Scientist: The target is the bacterial transcriptional regulator MntR: MISDHTAEKPLTSVMEDYLEAIYDLEKDQRVVRVRDIAKKMDVKMPSVTSMLKTLNERRLVHYEKYEYVELTDDGANIGREIRRKHELIRKFLTEILQIDFKTADEDACKIEHTLSPVTLDSLTDFIEFIHICPMGGDRPTLFEEYRRKKSC

The starting minibinder is: GDEEELARLRAEAKALILQIFAAAAIIYMIEGDDEDARRLRAELREIARSALRRLSRLWEEQERMEEEERRRRRG

Backbone model:
């Protein structure tokens, strides 16, 4: 009932997983239903409806009982960013450490949930940087410049 | 208690992730494609893979502790 409109609690890892899953489904489907989310996340439908109610209260999804699910703009922005970070970590594991795709995909998810947000942002910034850094430069200095420009 | 042990496992997992990241940064900074460079990158990859295997075991232990806690609350 009483909410702190000026400071919202951070999203839980489970909430983030749902937003990412719904974001992925919206790219592949015109209509996203509770059963689609349950299948993608390998959870029971009552758990999905409970989480959707929570996400709706946080204004991250549009969900009414017996209707399909949509991300709000805020929910879509969060889901897109989580997907981006996941892909950066997965590609890091496959391309630099030569880990198979399935293992890398699973481990990326666990790494995302293990790291603090600040550390995760730094890691994904670094991974992005190494994809654009030219060969033979002063890479540590270039990375610090990259991060400064991105933060501005 | 269980909360303190879980916190310790999380801290160790974070340290291993940072170790993996450090090894990858060094691999990226190695220049050239001669035998010495290729061998050093391979050794660093093995260090990173070993850290990842240990991290996987920590994640399994963490999941086991969380599942045991859920069983106690249901019983």
């Amino acid at each position: 009932m009483i909410s702190d409109h000026t400071a919202e609690k951070p999203l839980t890892s489970v909430m983030e997983d749902y937003l990412e899953a719904i974001y992925d489904l919206e790219k592949d489907q015109r209509v996203v239903r509770v059963r689609d989310i349950a299948k993608k996340m390998d959870v029971k439908m009552p758990s999905v409806t409970s989480m959707l109610k929570t996400l709706n209260e946080r204004r991250l999804v549009h969900y009414e009982k017996y209707e399909y699910v949509e991300l709000t703009d805020d929910g879509a922005n969060i889901g897109r960013e989580i997907r981006r970070k996941h892909e950066l970590i997965r590609k890091f594991l496959t391309e630099i450490l030569q880990i198979d795709f399935k293992t890398a995909d699973e481990d990326a998810c666990k790494i995302e949930h293990t790291l603090s947000p600040v550390t995760l942002d730094s890691l994904t910034d670094f991974i992005e940087f190494i994809h654009i850094c030219p060969m033979g430069g002063d890479r540590p200095t270039l990375f610090e410049e990259y991060r400064r420009k991105k933060s501005c | 208690g269980d909360e303190e042990e879980l916190a310790r496992l999380r801290a160790e997992a974070k340290a291993l992730i940072l170790q993996i990241f450090a090894a990858a940064a060094i691999i990226y900074m190695i220049e050239g494609d001669d035998e010495d460079a290729r061998r050093l990158r391979a050794e660093l990859r093995e260090i990173a893979r070993s850290a990842l295997r240990r991290l996987s075991r920590l994640w399994e232990e963490q999941e086991r502790m969380e599942e045991e806690e859920r069983r106690r609350r249901r019983g």

Colleague: All structures and binding effects here come from prediction, not from laboratory measurement.

Scientist: In the binder's first helix, F21 rests against target L123; in its second, A48 rests against target L97. Can F21V with A48H be regarded as beneficial?

Colleague: No, the pair is predicted to be highly detrimental, and the complex cannot be reliably modelled. Valine may underfill its site, or histidine may crowd a spot suited to alanine.

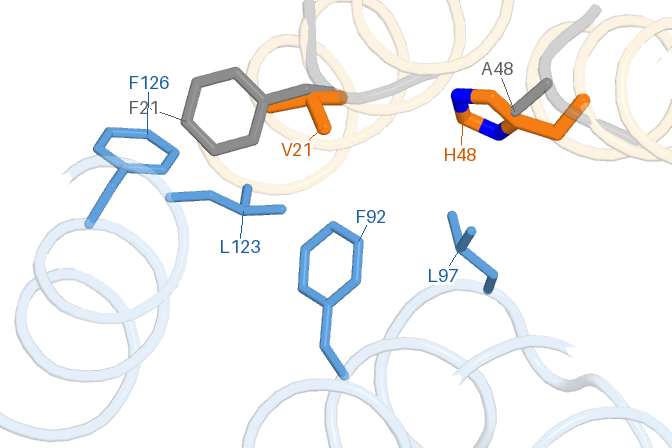
Binder substitutions F21V and A48H near target F92, L97, L123 and F126, with old side chains gray, new ones orange and target residues blue. These views use one predicted model apiece and draw its polar contacts as dashes; the discussion ignores those that don't recur across predictions.

Scientist: Binder I20 grazes target L97, and binder A24 contacts target F92. Explain what I20Q with A24I does.

Colleague: It impairs predicted binding and leaves the placement uncertain. Glutamine brings polarity to a greasy surface and isoleucine adds bulk, so either could be responsible.

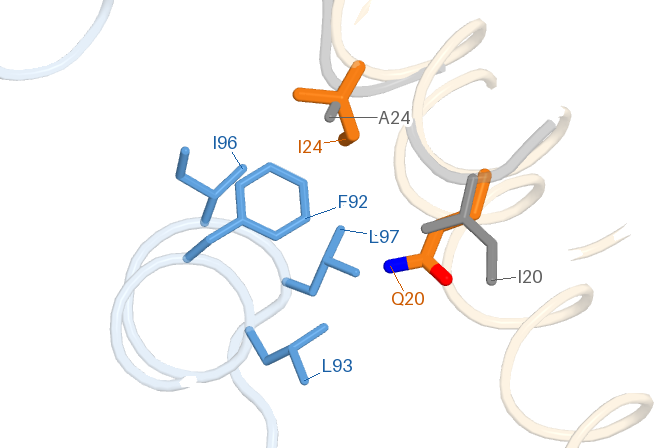
I20Q and A24I near target F92, L93, I96 and L97.

Scientist: Binder I17 contacts target I111, T114 and L115, while binder Y28 lies against target I130 and R139, with hydrogen bonds to both. Is the I17Y, Y28A variant a poorer binder?

Colleague: Yes, far poorer in prediction, with no dependable arrangement. Alanine cannot replace tyrosine's ring or hydroxyl, and a ring at 17 may not fit.

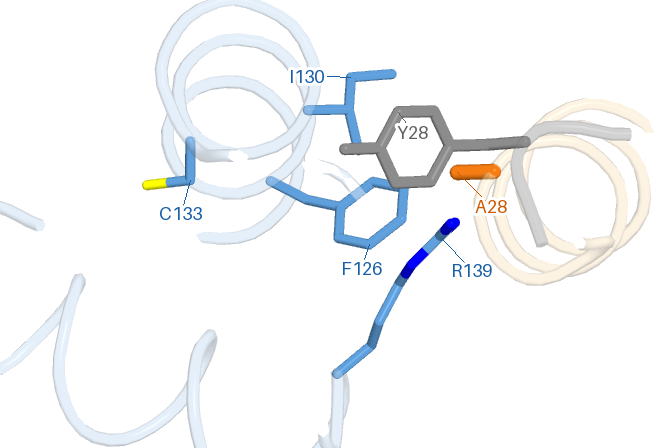
Y28A near target F126, I130 and R139.

Scientist: What is the expected effect of F21R with L52I? Those binder residues contact target L123 and I99, respectively.

Colleague: Binding is expected to diminish greatly, and no clear docking emerges. Burying arginine's charge among hydrophobic residues is a plausible cost, though isoleucine's different branching could contribute.

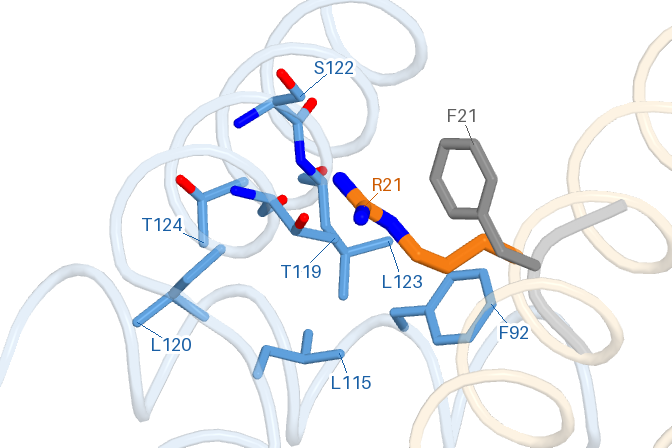
F21R, overlaid on the earlier design's pose, near target F92, L115 and L123.

Scientist: Binder loop residue E31 brushes target G136 and R139, and binder E63 forms a salt bridge with target K110. Do E31P and E63Q tighten or loosen binding?

Colleague: Seemingly neither, in the model. The replacements make no lasting target contact, suggesting that the salt bridge adds little. The starting design remains the current lead.

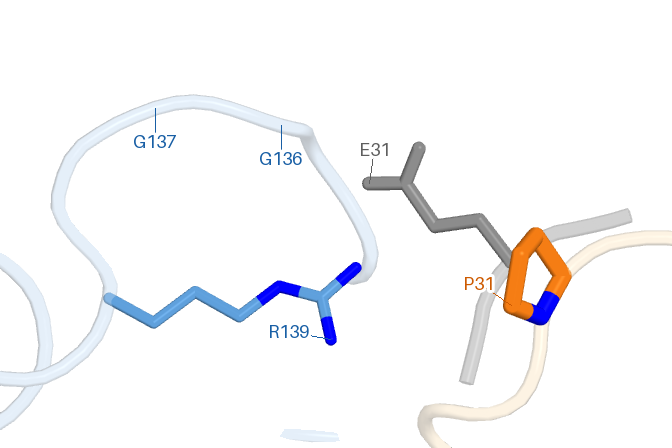
E31P near target G136, G137 and R139.

Scientist: Can F21Y with A24V be regarded as beneficial, at the binder's contacts with target L123 and F92?

Colleague: No, it is predicted to be very detrimental, with no trustworthy binding position. Tyrosine's hydroxyl may be buried without a partner, and valine, like isoleucine earlier, may be too bulky at 24.

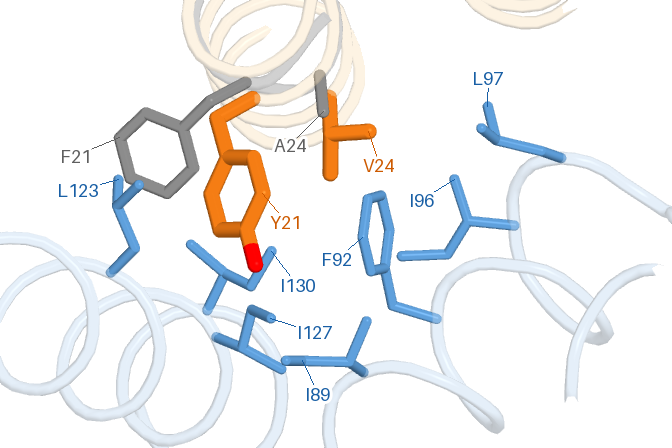
F21Y and A24V near target F92, I96, L97 and L123.

Scientist: Binder W59 lies against target D107, K110 and I111 and hydrogen-bonds to T114. Explain what W59K does alongside F21Y, the substitution facing target L123.

Colleague: Together they severely impair predicted binding, leaving the complex ill-defined. Lysine gives up a broad aromatic surface and may repel target K110, but its effect cannot be separated from tyrosine's.

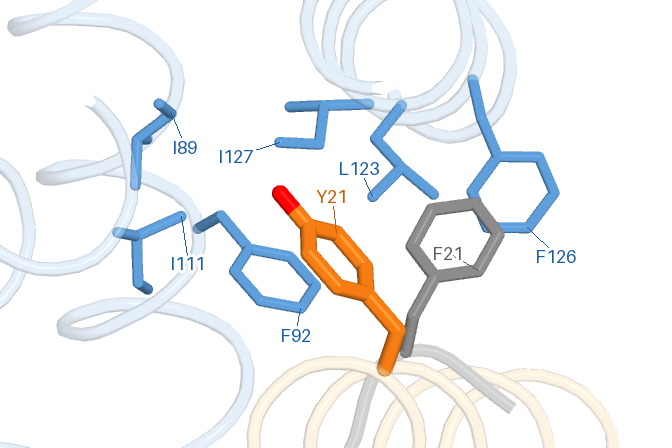
F21Y near target I89, F92, I111 and L123.

Scientist: Binder A25 contacts target F126, and binder R49 hydrogen-bonds to the backbone of target L97 and Q98. Is the A25I, R49H variant poorer than the current lead?

Colleague: No, it is predicted to bind better and becomes the current lead. I25 reaches target F92 as well as F126, while H49 keeps the L97 bond and rests against target I99. Binder F21 also gains target I111, and binder M29 gains target M135. Fuller hydrophobic packing probably helps, though neither substitution can be credited alone.

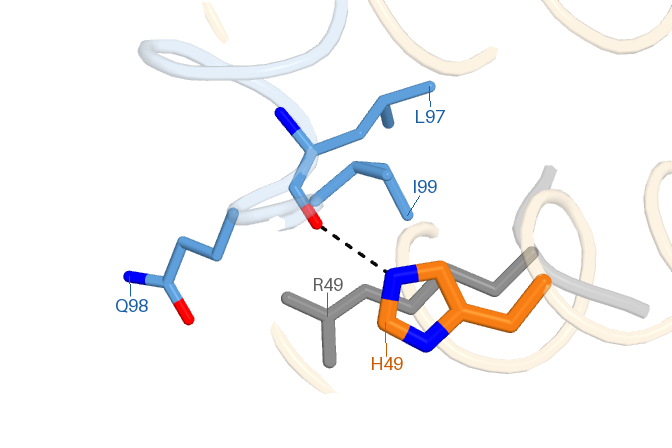
R49H near target L97, Q98 and I99.

Scientist: Binder F21 now sits among target I89, F92, I111, L123 and I127. What should I expect from F21W with H49S, which replaces that histidine beside target L97 and I99?

Colleague: Greatly diminished binding is expected, although binder E63 regains its salt bridge. W21 keeps only target F92 and L123, and S49 has no stable contact. Tryptophan may be too large to seat properly, and serine too short to reach.

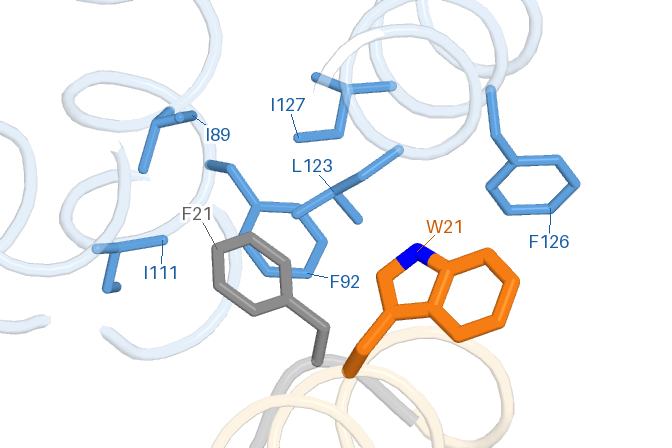
F21W near target I89, F92, I111, L123 and I127.

Scientist: In the current lead, binder K14 skims target T114, L115 and S116, and binder E31 skims target M135. With K14Q and E31D, is binding tightened or loosened?

Colleague: Tightened, by the look of the prediction, so both substitutions enter the current lead. Q14 nestles against target T114 and L115, and its neutral amide hydrogen-bonds to the T114 backbone. D31 has no persistent contact, making glutamine the likelier contributor, though the two are not tested apart.

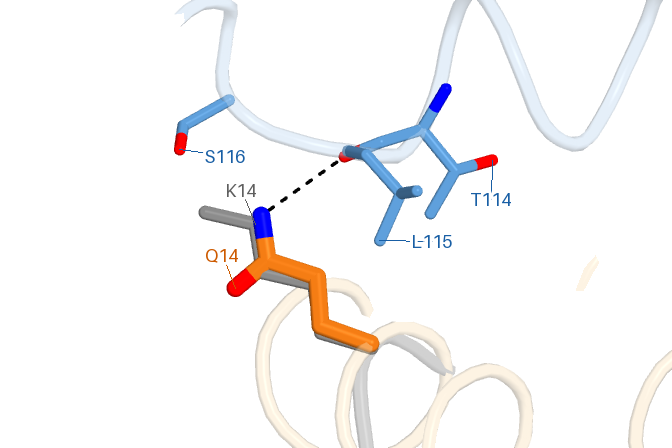
K14Q near target T114, L115 and S116.

Scientist: Binder L52 contacts target I99, and binder W59 covers target K110 and I111 while bonding to T114. Can L52R with W59F be regarded as beneficial?

Colleague: No, it is predicted to be detrimental. R52 keeps I99 and adds a salt bridge to target D107, but F59 retains only K110, lacking tryptophan's size and hydrogen-bond donor. Binder M29 gains a contact while binder Q14 and H49 lose packing. The new charge pair apparently cannot offset the losses.

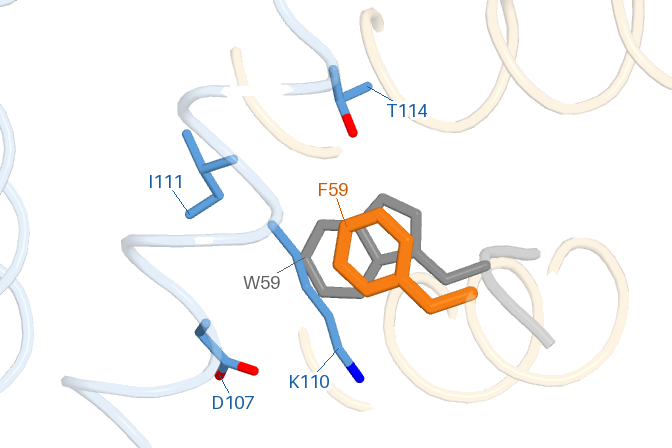
W59F near target D107, K110, I111 and T114.

Scientist: Binder M29 rests on target M135, while binder R73 has no regular partner on the target. Explain what M29Y with R73A does.

Colleague: It leaves predicted binding essentially unchanged. Y29 keeps M135, adds target I130 and hydrogen-bonds to target R139, while A73 remains unengaged. Binder Q14 loses target L115, so gains and losses may cancel.

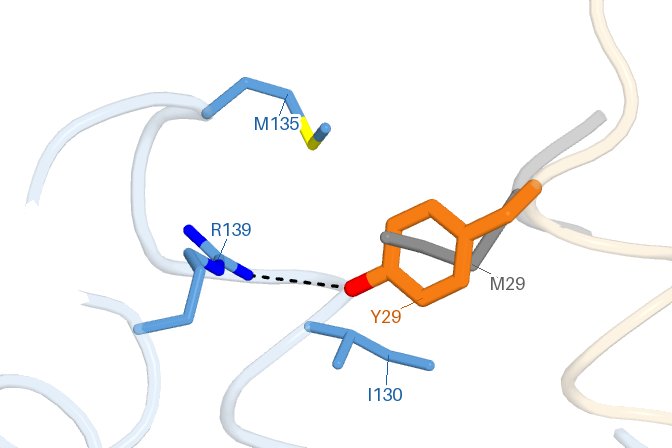
M29Y near target I130, M135 and R139.

Scientist: Suppose M29Y, beside target M135, comes with E63D, where the binder's glutamate now has no consistent contact. Is that variant poorer than the current lead?

Colleague: No, it is predicted to be about equivalent. Y29 again engages target I130 and R139, but loses M135, and binder Y28 loses target I96. D63 stays free. Position 29 seems to tolerate tyrosine without profiting from it.

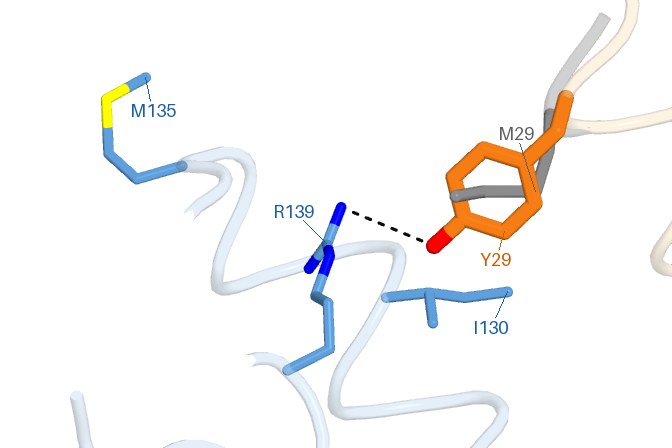
M29Y beside target I130, M135 and R139.

Scientist: What is the expected effect of E63D with G75Q, at the binder's C-terminus? Neither original residue holds on to the target.

Colleague: Practically none is expected. Both replacements also stay unengaged, which probably explains it, although binder Q14 slips off target L115. The current lead stands.

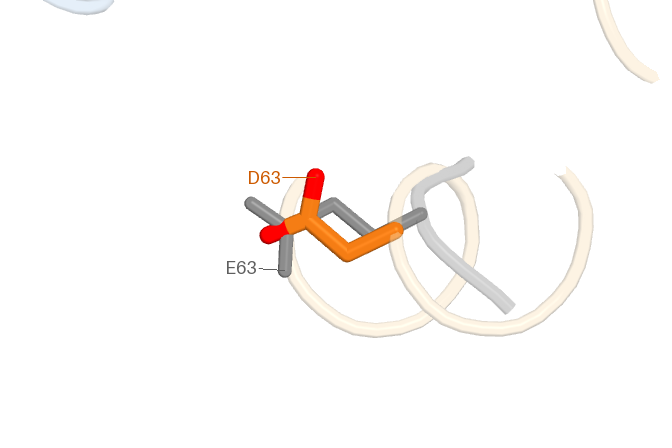
E63D, with no target residue close enough to draw.

Scientist: Binder R10 hydrogen-bonds to the backbone of target T114, and binder F21 fills the pocket around target L123. Do R10E and F21V tighten or loosen binding?

Colleague: They loosen it greatly, judging by the model. E10 only grazes T114, V21 keeps only L123, and binder Q14 and I25 lose packing too. Glutamate cannot donate arginine's hydrogen bond, and valine probably leaves the pocket partly empty.

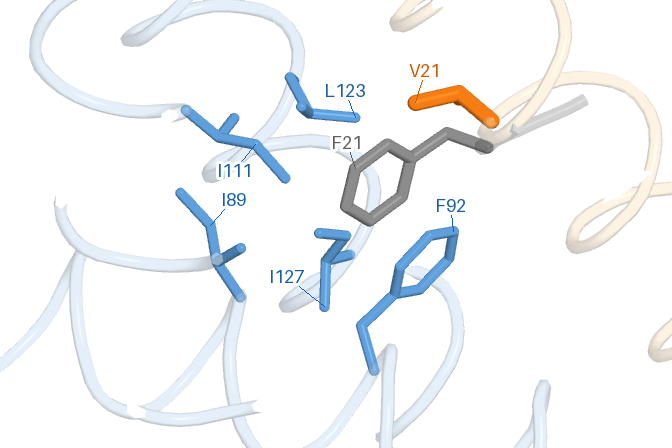
F21V near target I89, F92, I111, L123 and I127.

Scientist: Binder I20 lightly touches target L97, and binder H49 bonds to that residue's backbone and contacts target I99. Can I20L with H49N be regarded as beneficial?

Colleague: No, the prediction is detrimental. L20 sits more closely against L97 and binder E63 recovers its salt bridge, but N49 merely brushes L97, and binder R45 loses its packing there. As with serine, a shorter side chain at 49 seems unable to replace histidine's contacts.

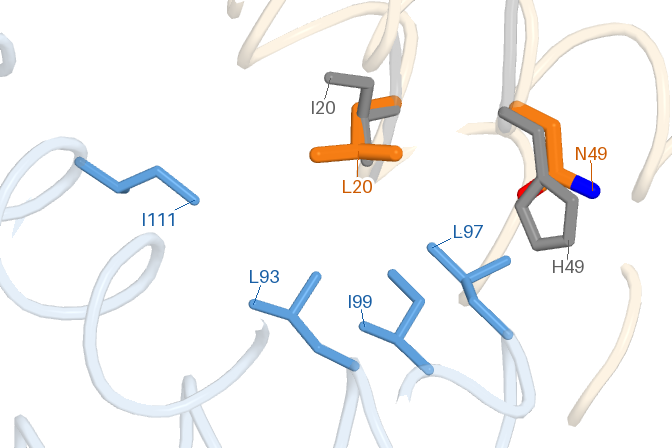
I20L and H49N near target L93, L97, I99 and I111.

Scientist: Which design is best overall?

Colleague: The one carrying K14Q, A25I, E31D and R49H, predicted to bind far better than the start, with a confidently modelled interface: GDEEELARLRAEAQALILQIFAAAIIIYMIDGDDEDARRLRAELREIAHSALRRLSRLWEEQERMEEEERRRRRG

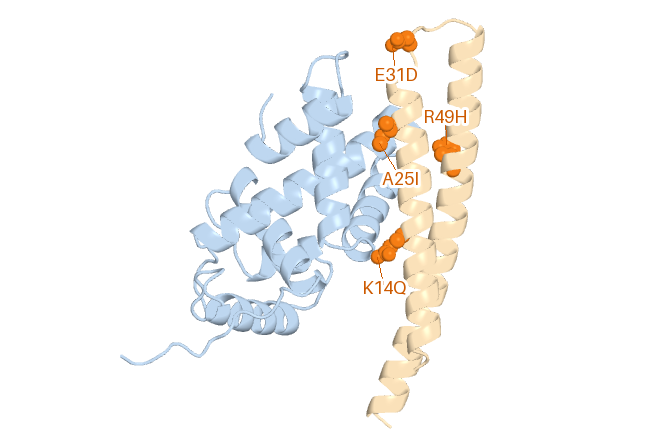
The whole final complex, with the target pale blue, the binder pale orange and side chains that differ from the start as orange spheres.

Scientist: What does this target want from a binder?

Colleague: The predictions favor a closely fitted hydrophobic face. Binder F21 fills the pocket of target I89, F92, I111, L123 and I127, flanked by aliphatic I17 and I25 and a small A24. Binder Y28 covers target I96 and I130, while binder A48 and L52 meet target L97 and I99.

Around that core, they favor hydrogen-bond donors: binder R10, Q14 and W59 toward target T114, and binder R45 and H49 toward the backbone of target I96 and L97. Binder positions 29, 31, 63, 73 and 75 appear tolerant.

The predictions discourage shrinking, enlarging or adding polarity to F21, adding bulk at 24, shortening H49, and removing Y28 or W59, even with a salt bridge gained nearby. Because substitutions come in pairs, each preference is an inference, best supported at position 21.